# Shaping a nanobody against a flax retrotransposon protein

A phenylalanine juts from a helix of the target, with lysines and leucines nearby and a loop running alongside. This site belongs to the retrovirus-related Pol polyprotein from transposon TNT 1-94 of Linum trigynum, and the binder is a nanobody. Every structure and change in binding here is predicted by computation, and none is confirmed by measurement.

Target sequence: MSEGSSFAQVCIPKFDGDFDHWSLLMENLLRSKEYWGVVSDGFKEPGEGEELTDAKSKRLEELKLKDLKAKNYLFSSIDKVILKTITKKRTAKELWDSMRVKYQGSARVQKAQLQDLRRILNSLR

Starting nanobody: QVQLQESGGGLVQAGGSLRLSCAASGSTFEPILMGWYRQAPGKQREFVAISIQEDTVLAGSVKGRFTISRDNAKNTVYLQMNSLEPEDTAVYYCNVDVQGKEYWGQGTQVTVSA

In silico complex, binder last:
Amino acid sequence: MSEGSSFAQVCIPKFDGDFDHWSLLMENLLRSKEYWGVVSDGFKEPGEGEELTDAKSKRLEELKLKDLKAKNYLFSSIDKVILKTITKKRTAKELWDSMRVKYQGSARVQKAQLQDLRRILNSLR
Amino acid sequence: QVQLQESGGGLVQAGGSLRLSCAASGSTFEPILMGWYRQAPGKQREFVAISIQEDTVLAGSVKGRFTISRDNAKNTVYLQMNSLEPEDTAVYYCNVDVQGKEYWGQGTQVTVSA
Repeated sequence: MSEGSSFAQVCIPKFDGDFDHWSLLMENLLRSKEYWGVVSDGFKEPGEGEELTDAKSKRLEELKLKDLKAKNYLFSSIDKVILKTITKKRTAKELWDSMRVKYQGSARVQKAQLQDLRRILNSLR
Repeated sequence: QVQLQESGGGLVQAGGSLRLSCAASGSTFEPILMGWYRQAPGKQREFVAISIQEDTVLAGSVKGRFTISRDNAKNTVYLQMNSLEPEDTAVYYCNVDVQGKEYWGQGTQVTVSA
């Protein structure tokens, strides 16, 4: 492991209205911390009344922890005023998708639709 | 430079309770992530509880016994530990993130006797 890195400050991109630039830098940051998966794909929560095996319960806890840590970086990158205008932000994926829909325009809607399709396919299992 | 002041540790019998607190000072920015980790002798540091605003995650081993809360006006996070067990014995570390920089407390010892 590189020396002096355990508490190094992370340079968090600040959202300034340019979603394309911000999202590129933010994705790179989230990948470097291994949080991108939970942001891009989300995670499956159990259905009402569904019991989980111990292994699945542990996995869910790991994903929830990653989700909160990813939200830390996302919340730090976005002004409080802007965050207050976003209602769907309970998970990191919800916040990310809400930012994309609100600030990206029609060309990026195709990317959001592909990610939604992936989510739908996963939920049909 | 952010400084963390931890308090509330000590020796307690099994079944007892302790409340840890950690106040962050020295920053003009509000901490977003605040939480607790612990390290038992001979083991790796493990997360106990983490909070961002109203959202929290607790480790499975402490669910139902520990509660995390915060007072954002004081930049202070609390860990209420109930029904303590000997395996909860560890040094507990406050962890705070301010604008992408992590800060760690010096640790407070919690010892739970049988």

Numbering runs sequentially along each chain, not by an antibody scheme. Each design is made from, and compared with, the best so far, called the template.

## 1. D55I

In the computational model, does D55I tighten or loosen the complex? It loosens it greatly. Asp55, in the binder's CDR2, forms a salt bridge with target Lys71, whereas the isoleucine variant cannot be placed reliably. The charge pair probably helps anchor the loop, and Asp55 stays.

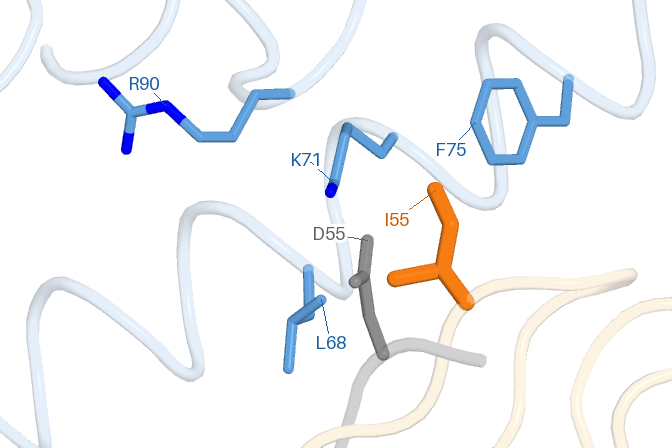
D55I, with the old side chain gray, the new one orange, and target Leu68, Lys71, Phe75 and Arg90 blue. Dashes in these pictures mark polar contacts in a single prediction; only those that persist from model to model count as bonds in the text.

## 2. I52M

Is I52M predicted to help or harm binding? It helps. Both side chains at this CDR2 position rest against target Leu68, Lys71, Asn72 and Phe75. Methionine may fit that surface more easily because it has no branch next to the backbone. This design becomes the template.

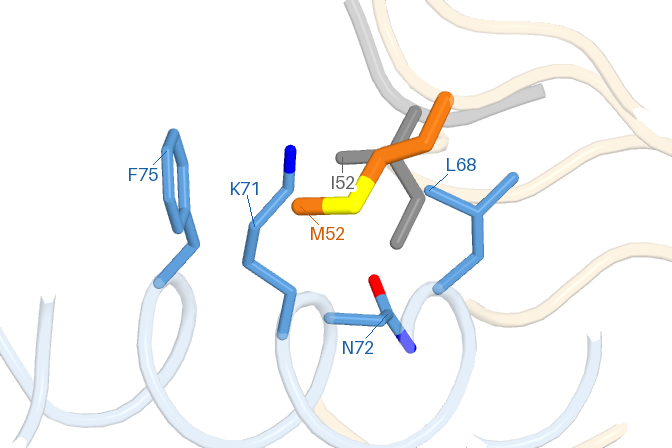
I52M among target Leu68, Lys71, Asn72 and Phe75.

## 3. L33F/K101R

Would L33F/K101R be a gain or a loss for modelled binding? Neither one. In CDR1, Phe33 keeps leucine's contact with target Lys69 but loses Asn72. In CDR3, Arg101 only grazes target Val10 and Lys33, where lysine has no steady partner. The binder shifts, gaining some contacts and losing others, and the template stands.

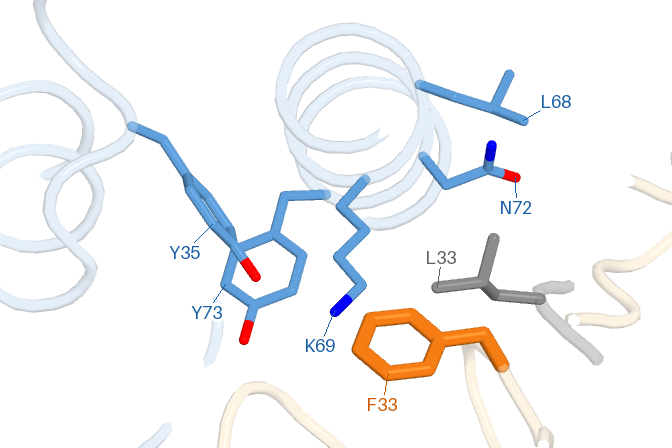
L33F with target Tyr35, Leu68, Lys69, Asn72 and Tyr73.

## 4. I32P

If built, would I32P be expected to outbind the template? Probably not; they would be even. Ile32 in CDR1 lies against target Asn72 and Ser76, while proline makes no lasting contact. Those contacts seem to contribute little, and proline is not adopted.

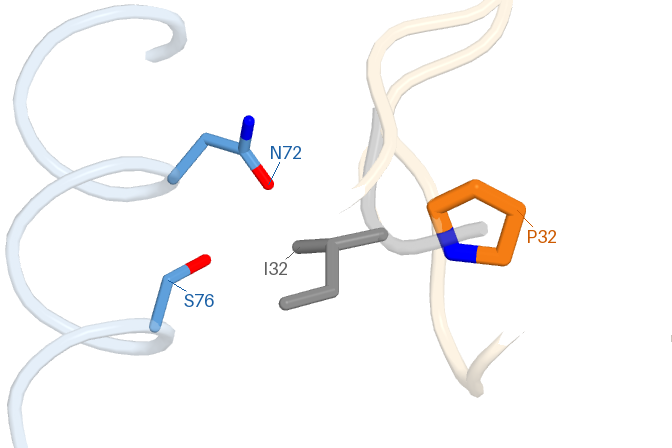
I32P beside target Asn72 and Ser76.

## 5. A59L

Does A59L tighten or loosen the modelled complex? Neither; it is about unchanged. At this CDR2 position, alanine and leucine alike just brush target Glu61. The extra hydrophobic bulk apparently finds nothing to cover, and Ala59 stays.

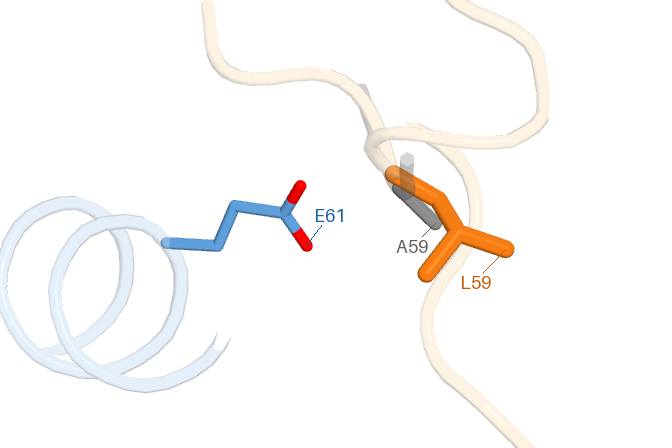
A59L near target Glu61.

## 6. I50W/M52L

Does I50W/M52L help or harm predicted binding? It harms it. Both CDR2 positions keep their target partners: Leu65 and Lys69 for Trp50, and Leu68, Lys71, Asn72 and Phe75 for Leu52. Among the changes around them, target Lys69 loses its hydrogen bond to binder Tyr37 and pairs with binder Glu102. The large tryptophan may disturb its neighbours, but this design cannot separate the two replacements, and neither is kept.

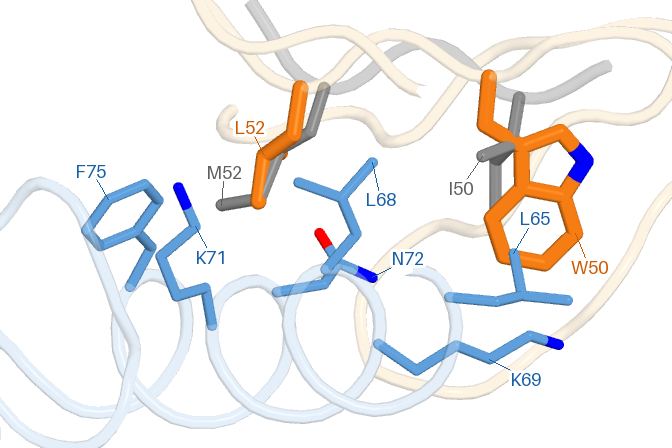
I50W/M52L with target Leu65, Leu68, Lys69, Lys71, Asn72 and Phe75.

## 7. L33T

Would L33T be a gain or a loss for computed binding? A large loss. Leu33 in CDR1 sits against target Lys69 and Asn72, while the shorter, more polar threonine holds on to nothing. Binder Ile32, Gln53 and Val57 each lose a contact too, although Asp97 gains a hydrogen bond to target Tyr73. Leucine probably fills a space that supports the surrounding interface, and it stays.

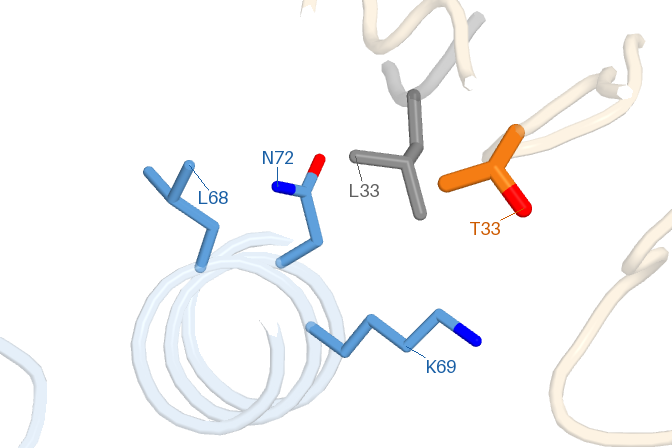
L33T facing target Leu68, Lys69 and Asn72.

## 8. I32R

Assuming I32R were built, would it be expected to bind better than the template? Probably not; the two come out level. Arginine hydrogen-bonds to target Asn72 and Ser76, which isoleucine merely rests against, and also reaches Phe75. Meanwhile, binder Gln99 loses its hydrogen bond to target Lys14. The gains and the loss may cancel, and the template is unchanged.

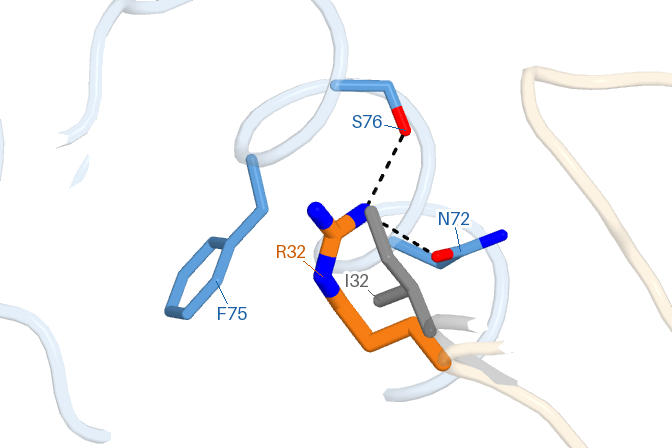
I32R with target Asn72, Phe75 and Ser76.

## 9. L33I

In the model, does L33I tighten or loosen the complex? It loosens it. Isoleucine keeps leucine's contacts with target Lys69 and Asn72 and adds Leu68, so its own contacts do not explain the result. Binder Gln99 again parts from target Lys14. Like threonine, isoleucine branches next to the backbone, a shape that may sit poorly here. Leu33 remains.

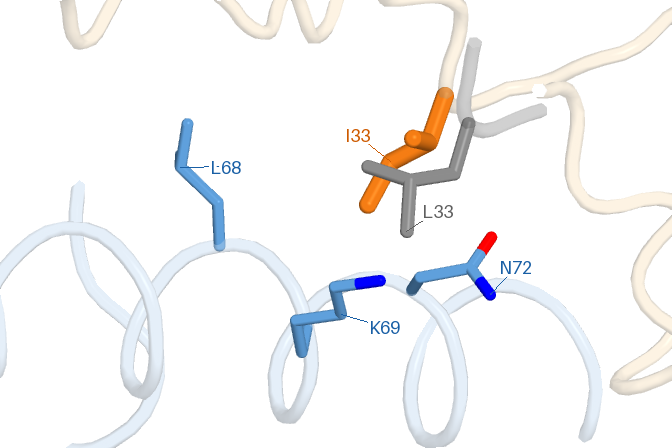
L33I beside target Leu68, Lys69 and Asn72.

## 10. I32L/K101N

Is I32L/K101N predicted to help or harm binding? It helps. In CDR1, Leu32 trades isoleucine's contacts with target Asn72 and Ser76 for Phe75, a natural partner for a hydrophobic side chain. In CDR3, Asn101 hydrogen-bonds to the backbone of target Val10, where lysine has no settled contact. Either replacement or both could be responsible, and they enter the template together.

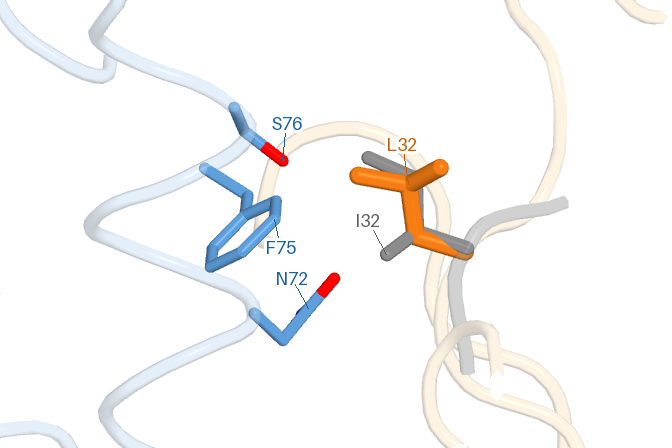
I32L with target Asn72, Phe75 and Ser76.

## 11. E30R/L32A

Would E30R/L32A be a gain or a loss for modelled binding? A loss. Glu30 in CDR1 forms a salt bridge with target Lys80; arginine reverses the charge and finds no stable partner. Ala32 gives up leucine's contact with target Phae-ring residue 75 and only skims Asn72. New contacts by binder Leu33 and Glu102 apparently fail to compensate. The cost cannot be divided between the replacements, and both are dropped.

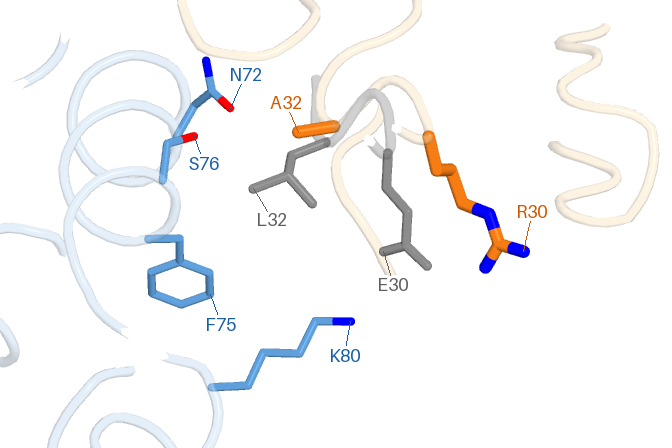
E30R/L32A with target Asn72, Phe75, Ser76 and Lys80.

## 12. M52L

If built, would M52L be expected to beat the template at binding? Probably not; they would be about even. Leucine covers the same target residues as methionine: Leu68, Lys71, Asn72 and Phe75. Both are hydrophobic and lack isoleucine's branch beside the backbone, which may be what matters. This also points toward tryptophan as the trouble in design 6, though the template has since changed. Met52 stays.

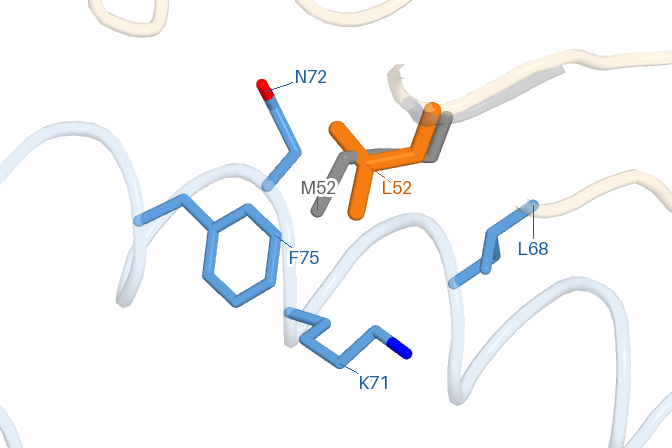
M52L among target Leu68, Lys71, Asn72 and Phe75.

## 13. E30G/Q99S

Does E30G/Q99S tighten or loosen the computed complex? It loosens it. Gly30 has no side chain to continue the salt bridge with target Lys80. In CDR3, Ser99 loses glutamine's hydrogen bond to target Lys14 and just brushes Val10, Ile12 and Ser76. Binder Leu32 also leaves target Phe75. Any of these losses could contribute, and the template stands.

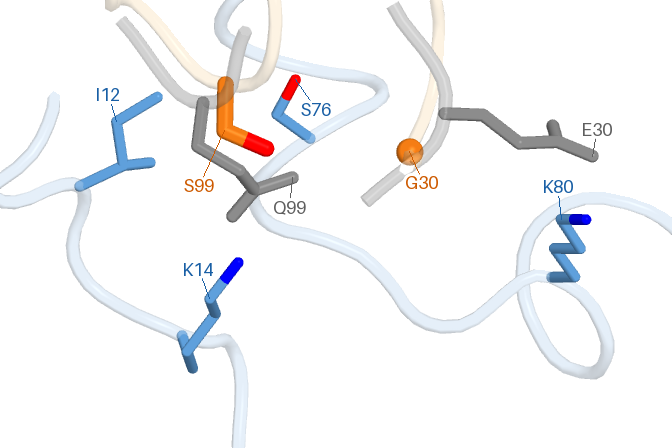
E30G/Q99S with target Ile12, Lys14, Ser76 and Lys80.

## 14. G100R

Does G100R help or harm predicted binding? It harms it severely. Gly100 in CDR3 lies lightly against target Val10, Ile12 and Tyr73. Arginine presses on Ile12 and brings its positive charge close to target Lys14. The hydrogen bonds from binder Gln99 and Asn101 disappear, as does the contact between Leu32 and target Phe75. Repulsion and bulk probably unsettle the loop, and glycine is retained.

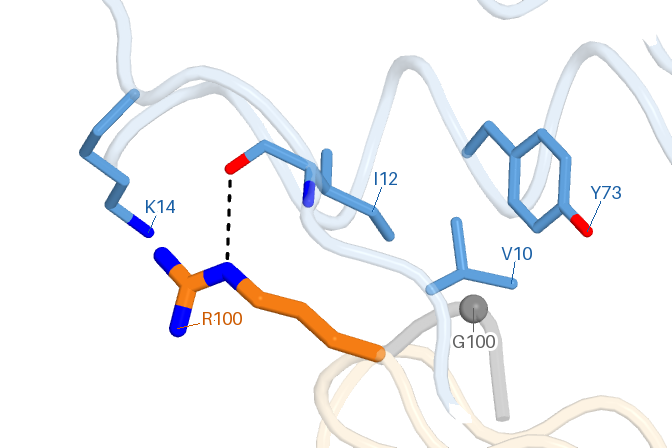
G100R near target Val10, Ile12, Lys14 and Tyr73.

## 15. Q99S

Would Q99S alone be a gain or a loss for modelled binding? A loss. Serine again grazes target Val10, Ile12 and Ser76, and seems too short to make glutamine's hydrogen bond to Lys14. With Glu30 intact, this replacement is costly by itself, which leaves the share of E30G in design 13 unknown. Gln99 stays.

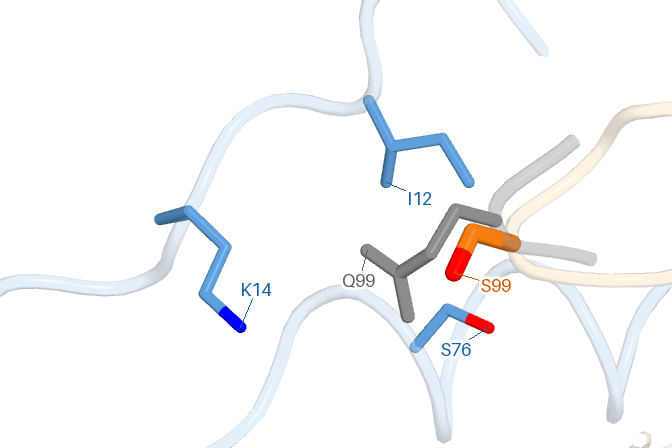
Q99S with target Ile12, Lys14 and Ser76.

## 16. V57L

Assuming V57L were built, would it be expected to outbind the template? Most likely, yes. Val57 in CDR2 rests on target Lys64 and Leu68, whereas leucine rests on Lys64 and Leu65. Binder Leu33 also picks up contact with target Lys69. The longer hydrophobic side chain may fit this stretch of helix more snugly, and the design becomes the template.

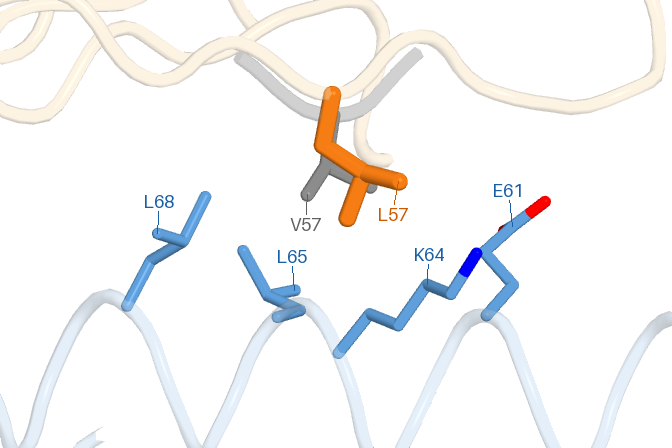
V57L beside target Glu61, Lys64, Leu65 and Leu68.

## 17. L33F

In the model, does L33F alone tighten or loosen the complex? Neither; it is about the same. Phenylalanine keeps leucine's contacts with target Lys69 and Asn72 and adds Leu68, which binder Ile50 and Leu57 now meet as well. The ring is tolerated, but leucine apparently fills the space well enough, and it remains.

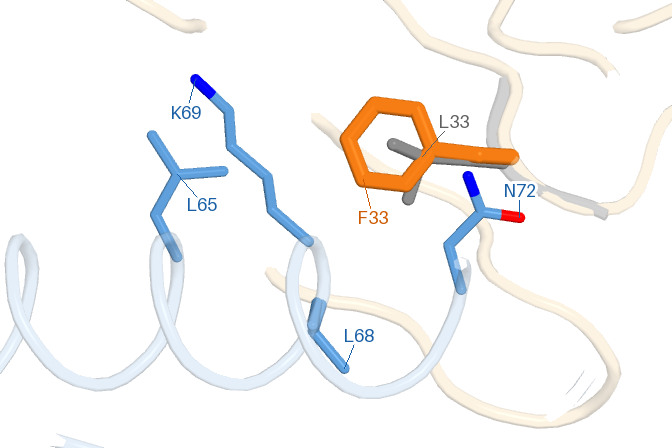
L33F with target Leu65, Leu68, Lys69 and Asn72.

## What the target wants

The best design overall is design 16, which carries I32L/I52M/V57L/K101N and is predicted to bind far better than the starting nanobody, with a confidently modelled interface.

Final nanobody: QVQLQESGGGLVQAGGSLRLSCAASGSTFEPLLMGWYRQAPGKQREFVAISMQEDTLLAGSVKGRFTISRDNAKNTVYLQMNSLEPEDTAVYYCNVDVQGNEYWGQGTQVTVSA

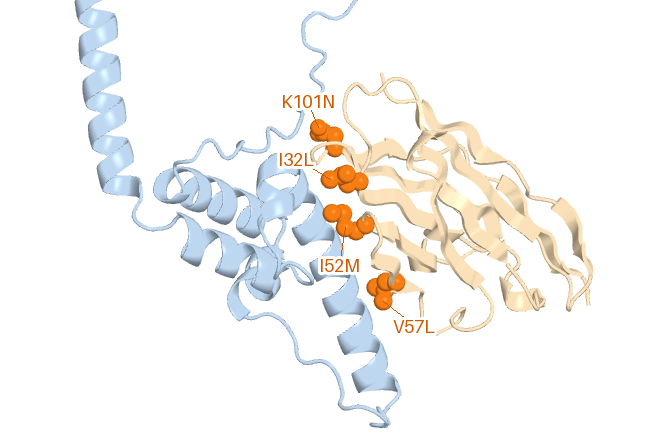
The final complex, with the target pale blue, the binder pale orange, and the I32L/I52M/V57L/K101N side chains as orange spheres.

The predictions favor hydrophobic side chains along the target's helical surface from Lys64 to Phe75, and shape seems to matter. On the binder, that means methionine or leucine at 52, leucine or phenylalanine at 33, and leucine at 57. Position 32 is more forgiving, though leucine there, against target Phe75, does well together with Asn101, which reaches the backbone of target Val10.

Around this patch, they favor acidic or polar partners for the target's lysines: Asp55 for Lys71, Gln99 for Lys14 and, less certainly because it is never replaced alone, Glu30 for Lys80. They argue against removing those partners, against threonine or isoleucine at 33, against arginine in place of Gly100, and probably against tryptophan at 50.